# Design review: a nanobody against a DUF5666 domain-containing protein

Target, a DUF5666 domain-containing protein from Planctomycetota: MPLPIAGEVEVTVTGSAPVSIHGDLYADLSVMVPGDEASTRTRVPVHVLPVGADGKHHLPGPGDRLVLRVLLGQVDGVRTPD

Starting nanobody, numbered sequentially along the chain: QVQLQESGGGLVQPGGSLRLSCAASGRTISNYLVSWFRQAPGKEREFVAVATPDGSSNFYADSVQGRFTVSRDDAKNTVYLQMNSLKPEDTAVYYCAITVGDRPLADADYWGQGTQVTVSA

Predicted complex (target, then binder):
């Protein structure tokens, strides 16, 4: 099941990798949406990723749960679930 | 042409600390992204951290956040990985790498030879 065009969706990370594009850092995420049998890929700027205790954004790893905020088919926010 | 050499690995107890160094030669690296990766036996190489040229946007894997710090000393053409609160799951060969251009950091142009870090009681 692809990510929604808009709204929030809770996902589980199955894989992740940092990417450099024009000098900016992005994270390519593979995520599992509840009810799906396969991962979906999405690319997010690192600055939208959750901030940890050190005040820095971090790359999610396999098994991490995230809530993705999608707007116009793009992930524009990421938070940890409550 | 860039040559990268890691050092500082070793055997350490859980909760201990190590500082890895990635010394570069052949080219000044002050304007490049310098990444740390690690590979445990039987696992794929995974991202650990990346030092940006200005240090303000350093980026870390979730598994090491708050415990590891990457830094650079441009006068020595060297990048460091300070590893604190080490855990057995941090056991791996650690590599530094430089990625030039628009692509995944793991698709790096230059890699070091690696340094072994072993965290065991």
């Amino acid at each position: 099941m692809p990510l929604p065009i808009a709204g929030e969706v809770e996902v589980t990370v199955t894989g992740s990798a940092p990417v450099s594009i024009h000098g900016d850092l992005y994270a390519d995420l593979s995520v599992m949406v509840p009810g799906d049998e396969a991962s979906t890929r999405t690319r997010v700027p690192v600055h939208v990723l959750p901030v940890g205790a050190d005040g820095k954004h971090h790359l999610p790893g396999p098994g991490d749960r995230l809530v993705l905020r999608v707007l116009l088919g793009q992930v524009d926010g990421v938070r940890t679930p409550d | 042409q860039v040559q990268l050499q890691e050092s500082g690995g070793g055997l350490v107890q859980p909760g201990g600390s190590l500082r890895l160094s990635c010394a570069a030669s052949g080219r000044t690296i002050s304007n490049y992204l310098v990444s740390w990766f690690r590979q445990a036996p039987g696992k794929e190489r995974e991202f650990v951290a990346v030092a940006t040229p200005d240090g303000s946007s350093n980026f870390y894997a979730d598994s090491v956040q708050g415990r590891f710090t990457v830094s650079r000393d441009d006068a020595k053409n060297t990048v460091y990985l300070q590893m604190n609160s080490l855990k057995p799951e941090d056991t791996a060969v650690y590599y530094c790498a430089i990625t030039v251009g628009d692509r995944p950091l793991a698709d790096a142009d230059y890699w070091g030879q690696g340094t072994q870090v072993t965290v065991s009681a």

All structures and binding changes were computational predictions rather than measurements.

## CDR1, CDR3 and the target strand at A17–I21

L33I+P104Y+A106E was a predicted upgrade to binding and became the parent. In CDR3, P104 had only grazed target P18 and V19, whereas tyrosine lay against A17, V19 and D28 and hydrogen-bonded to D28. In CDR1, I33 settled against target G23 and L25, while binder E106 hardly reached the target. Tyrosine's ring and hydroxyl plausibly suited this partly polar patch, but no substitution was tested alone.

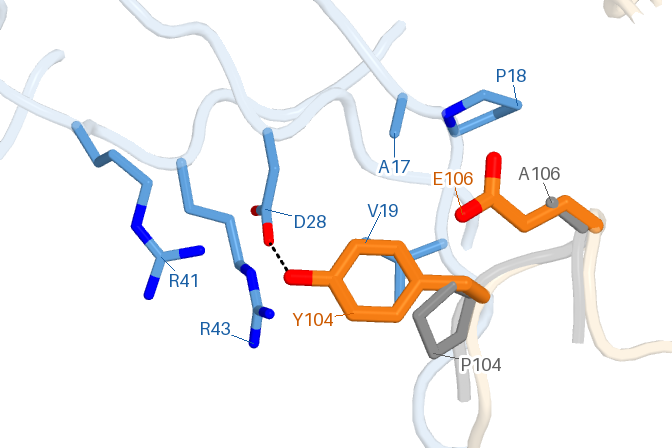
P104Y and A106E near target A17, V19 and D28, with old side chains gray, new ones orange and target residues blue. Here and below, any dashes link polar atoms that lie close in one sampled model; the description keeps to bonds found in a majority of the models.

## CDR2 and CDR3 around target S20 and L25

The T52S+R103K variant was predicted to gain affinity and was carried forward. Serine at binder position 52 eased away from target L25, and K103 kept arginine's backbone hydrogen bond to target S20. Binder F59 also lost contact with target H58. These changes did not explain the gain.

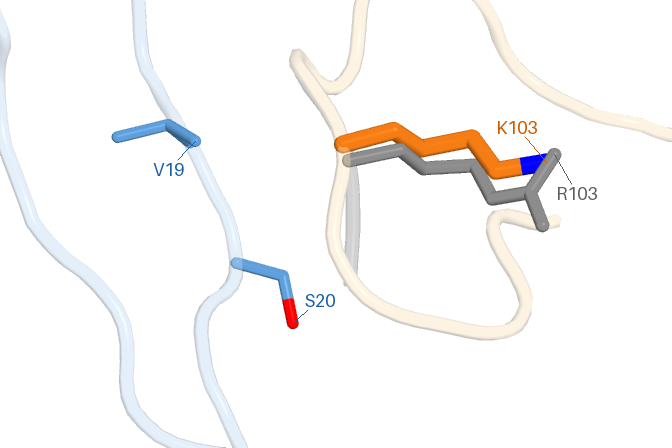
R103K beside target V19 and S20.

With N58D, modelled binding was essentially unaffected, and the parent stayed. Neither asparagine nor aspartate at this CDR2 position made lasting contact with the target, which may be why the added charge was tolerated.

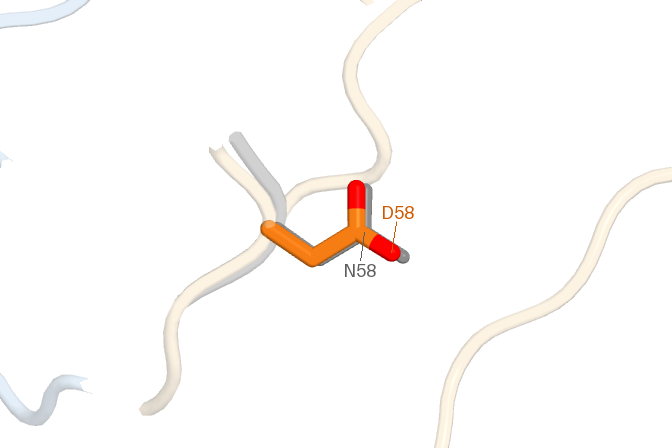
N58D, with no target residue close enough to be drawn.

The prediction for K103S was a large loss of binding, and the variant could not be placed reliably on the target. Arginine and lysine had both bonded to target S20 through the backbone, which serine could also offer. Side-chain length or positive charge therefore seemed to matter in a way the contacts did not reveal.

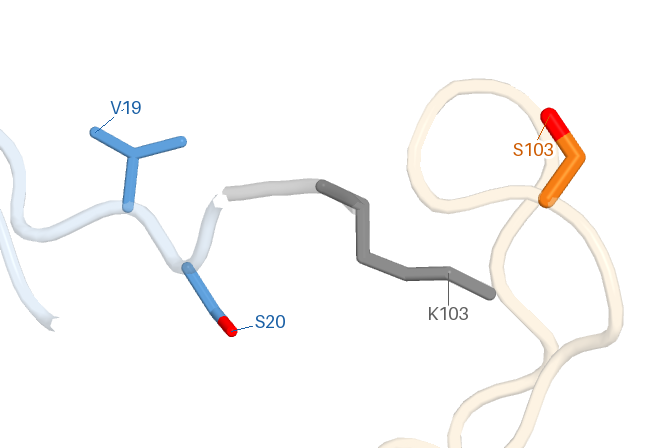
K103S laid onto the parent's pose, beside target V19 and S20.

The G101R variant's affinity was estimated to be lower than the parent's. Glycine and arginine both just brushed target S20, leaving the loss unexplained by contacts. CDR3 may have benefited from glycine's flexibility or small size.

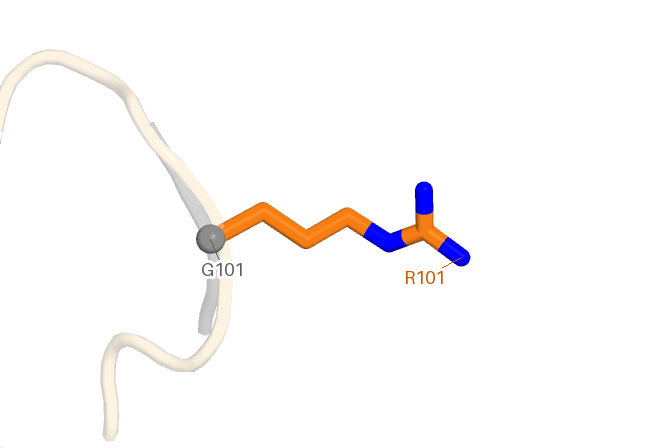
G101R, with no target residue within drawing distance.

## The hydrophobic surface around target P18, L25 and V46

F59L, when placed in the parent, shifted predicted binding favorably and was kept. The CDR2 phenylalanine had spanned target P18, L25, V46, H57 and L59. Leucine gave up P18 and L25, retained the others and added H58. A smaller, more adaptable hydrophobic side chain apparently fitted better against the target's H57–L59 loop.

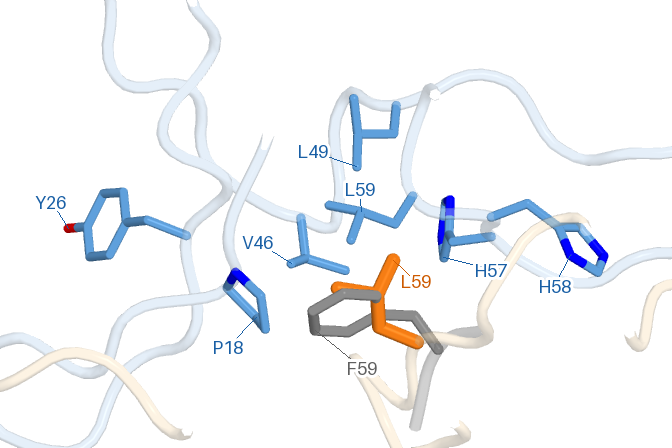
Binder F59L among target P18, V46, H57, H58 and L59.

L105V was a roughly neutral substitution for predicted binding and was not adopted. Valine preserved the backbone hydrogen bond to target P18 and the packing against P18 and V19, but no longer reached L25. That extra reach appeared dispensable.

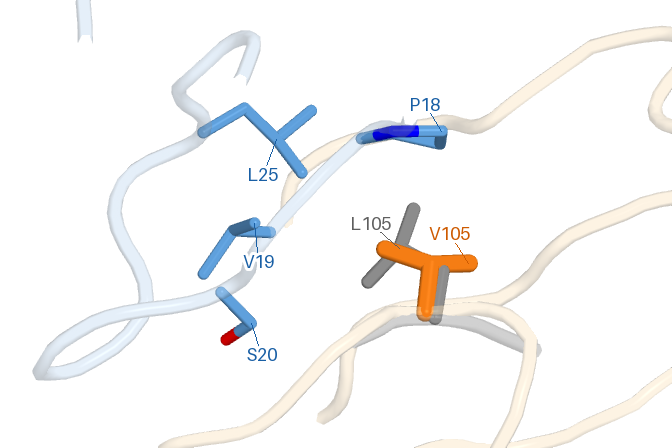
L105V beside target P18, V19, S20 and L25.

The L59Y+Y104W variant was predicted to lose much of the parent's affinity and had no dependable bound arrangement. Tyrosine returned a ring, now with a polar hydroxyl, to the site where leucine had outperformed phenylalanine. Tryptophan removed the hydroxyl of binder Y104, a residue that hydrogen-bonded to target D28 and R41 in the parent. Either change could have been responsible.

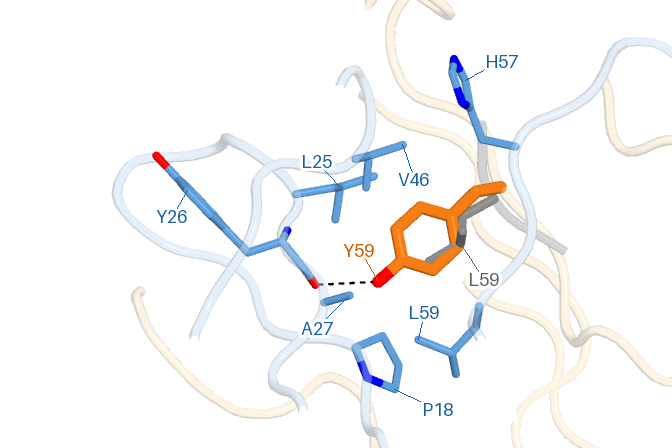
Binder L59Y among target P18, L25, V46, H57 and L59.

With V50T+L59F+G101S, computed binding suffered badly, and no convincing complex emerged. Threonine added polarity where binder V50 had rested on target L25, phenylalanine reversed a favorable substitution, and serine replaced the flexible glycine near target S20. Their separate costs could not be resolved.

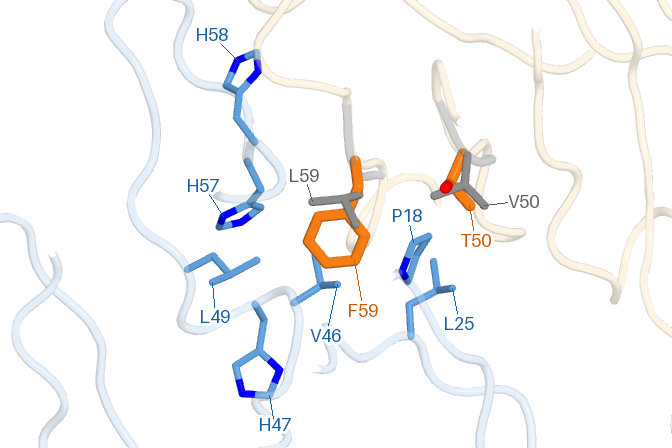
L59F and V50T laid onto the parent's pose, near target P18, L25, V46 and H58.

## CDR2 and CDR3 along target P18–G23

The prediction for P53L was a gain in binding, making this variant the parent. Proline had made no sustained contact, and leucine only skimmed target G23. Elsewhere, the backbone of binder A61 gained a hydrogen bond to target H58, binder D62 no longer sat near the like-charged target D64, and binder L105 left target L25. Removing proline's constraint may have let the nanobody seat differently.

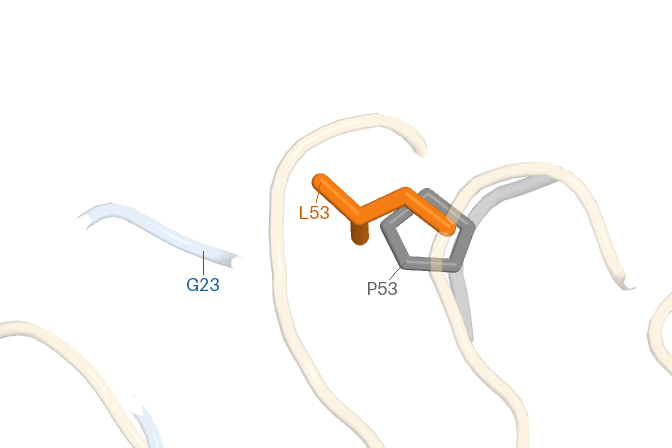
P53L near target G23.

The T99N+L105M variant's affinity was estimated to be far below the parent's, with its placement uncertain. Binder T99 had lightly touched target S20, while L105 had lain against target P18 and V19. Flexible methionine might have supported this strand contact less well than branched leucine or valine, or asparagine might have disturbed CDR3.

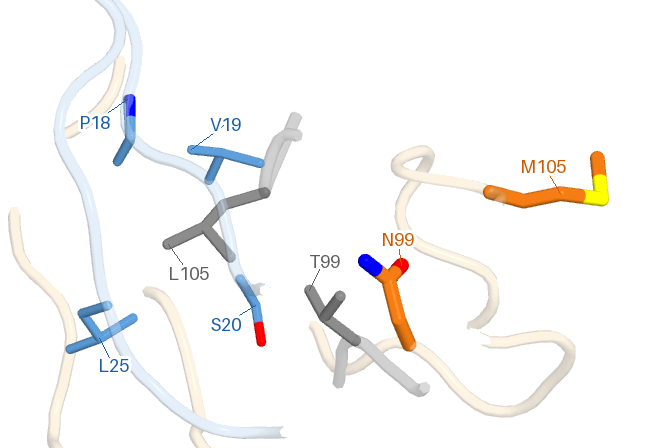
L105M and T99N laid onto the parent's pose, near target P18, V19, S20 and L25.

## The target loop at H57–L59

L59V, when placed in the parent, shifted predicted binding sharply for the worse. Valine still met target V46, H57 and L59 but missed H58. Binder A61 also lost its hydrogen bond to H58, and binder D62 again approached target D64. Valine was probably too short for a site where phenylalanine had seemed too bulky.

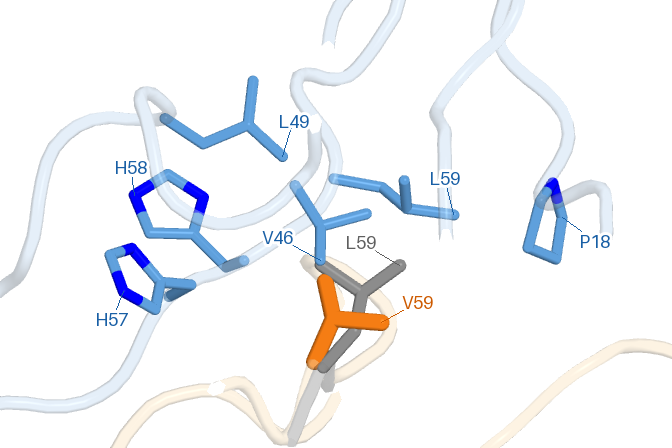
Binder L59V among target V46, H57, H58 and L59.

## Target L25 and the neighboring strand

S52K was a predicted downgrade to binding. Lysine pressed against target L25, which serine had scarcely touched, and binder I33 gained contact with target G23, but binder D62 drew near target D64. A long, charged side chain may have been poorly suited to the nonpolar L25 surface despite the added contact.

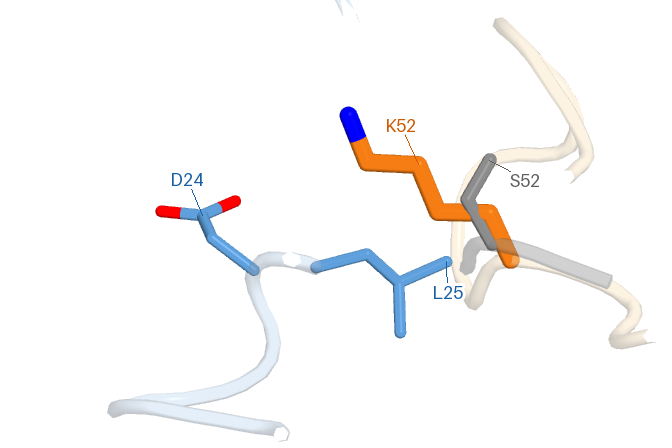
S52K beside target D24 and L25.

The S57R+Y104M variant was expected to lose affinity. Binder position 57 traded contact with target V46 for H47. Methionine only glanced off target A17, P18 and V19, losing tyrosine's close packing and its hydrogen bond to D28. Binder D62 again lay near target D64. The missing tyrosine was a plausible cause, although arginine could have contributed.

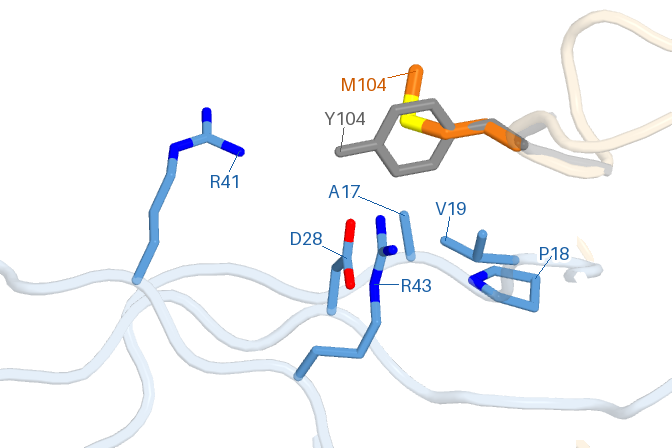
Y104M near target A17, P18, V19 and D28.

With V50I, modelled binding suffered. Isoleucine kept valine's contact with target L25 and added P18, while binder I33 picked up target G23. The added contacts did not account for the loss, though the extra carbon may have crowded an already filled space.

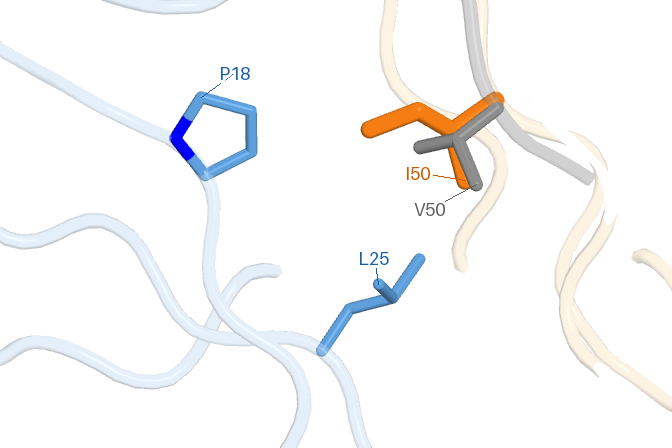
V50I beside target P18 and L25.

The prediction for S52V+L105K was a large loss of binding, without a trustworthy bound structure. Valine added bulk beside target L25, and lysine introduced a charge where leucine had covered the nonpolar target P18 and V19. Burying that charge would probably be costly, but neither substitution was isolated.

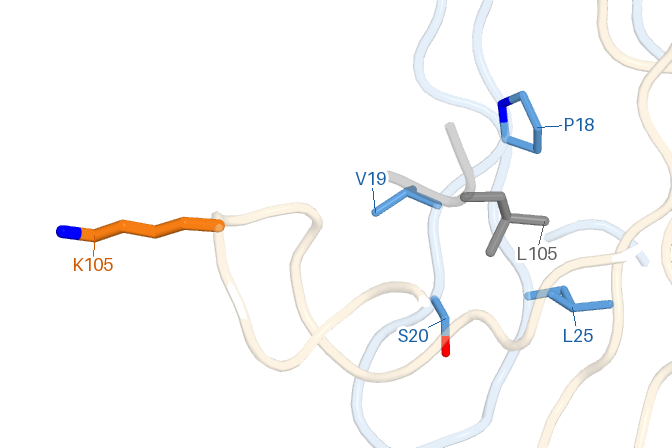
L105K laid onto the parent's pose, near target P18, V19, S20 and L25.

## The whole interface

The best design combined L33I+T52S+P53L+F59L+R103K+P104Y+A106E. It was predicted to bind far better than the starting nanobody, with a confidently modelled interface.

Its sequence: QVQLQESGGGLVQPGGSLRLSCAASGRTISNYIVSWFRQAPGKEREFVAVASLDGSSNLYADSVQGRFTVSRDDAKNTVYLQMNSLKPEDTAVYYCAITVGDKYLEDADYWGQGTQVTVSA

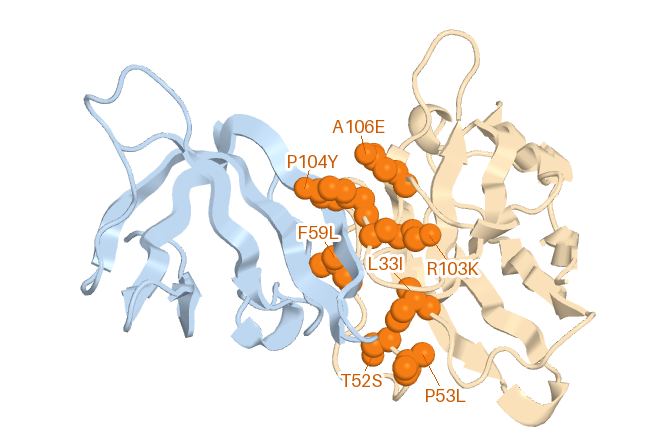
The final complex, with the target pale blue, the binder pale orange and side chains that differ from the start as orange spheres.

The predictions favored a CDR3 lying along the target's A17–I21 strand. Binder K103 and L105 made backbone hydrogen bonds to target S20 and P18, binder D102 bonded to target H22, and binder Y104 reached target D28. The preferred side chains were long and basic at 103 and branched and hydrophobic at 105, with glycine at 101. Tyrosine looked best at 104, though it was only tested in combinations.

Against target L25, the predictions favored hydrophobic binder I33 and V50 with a small S52 alongside, and leucine over proline at nearby 53. Binder position 59 favored leucine over both phenylalanine and valine. The adjoining framework also contributed, with binder Y60, A61, G66, F68 and T69 hydrogen-bonding to the target's D54–L59 stretch.

Substitutions to avoid, on these predictions, were serine at binder position 103, arginine at 101, lysine at 52, isoleucine at 50 and valine at 59. Tyrosine at 59, tryptophan or methionine at 104, and methionine or lysine at 105 remained suspect from combined variants. Side-chain fit appeared to matter more than added contact.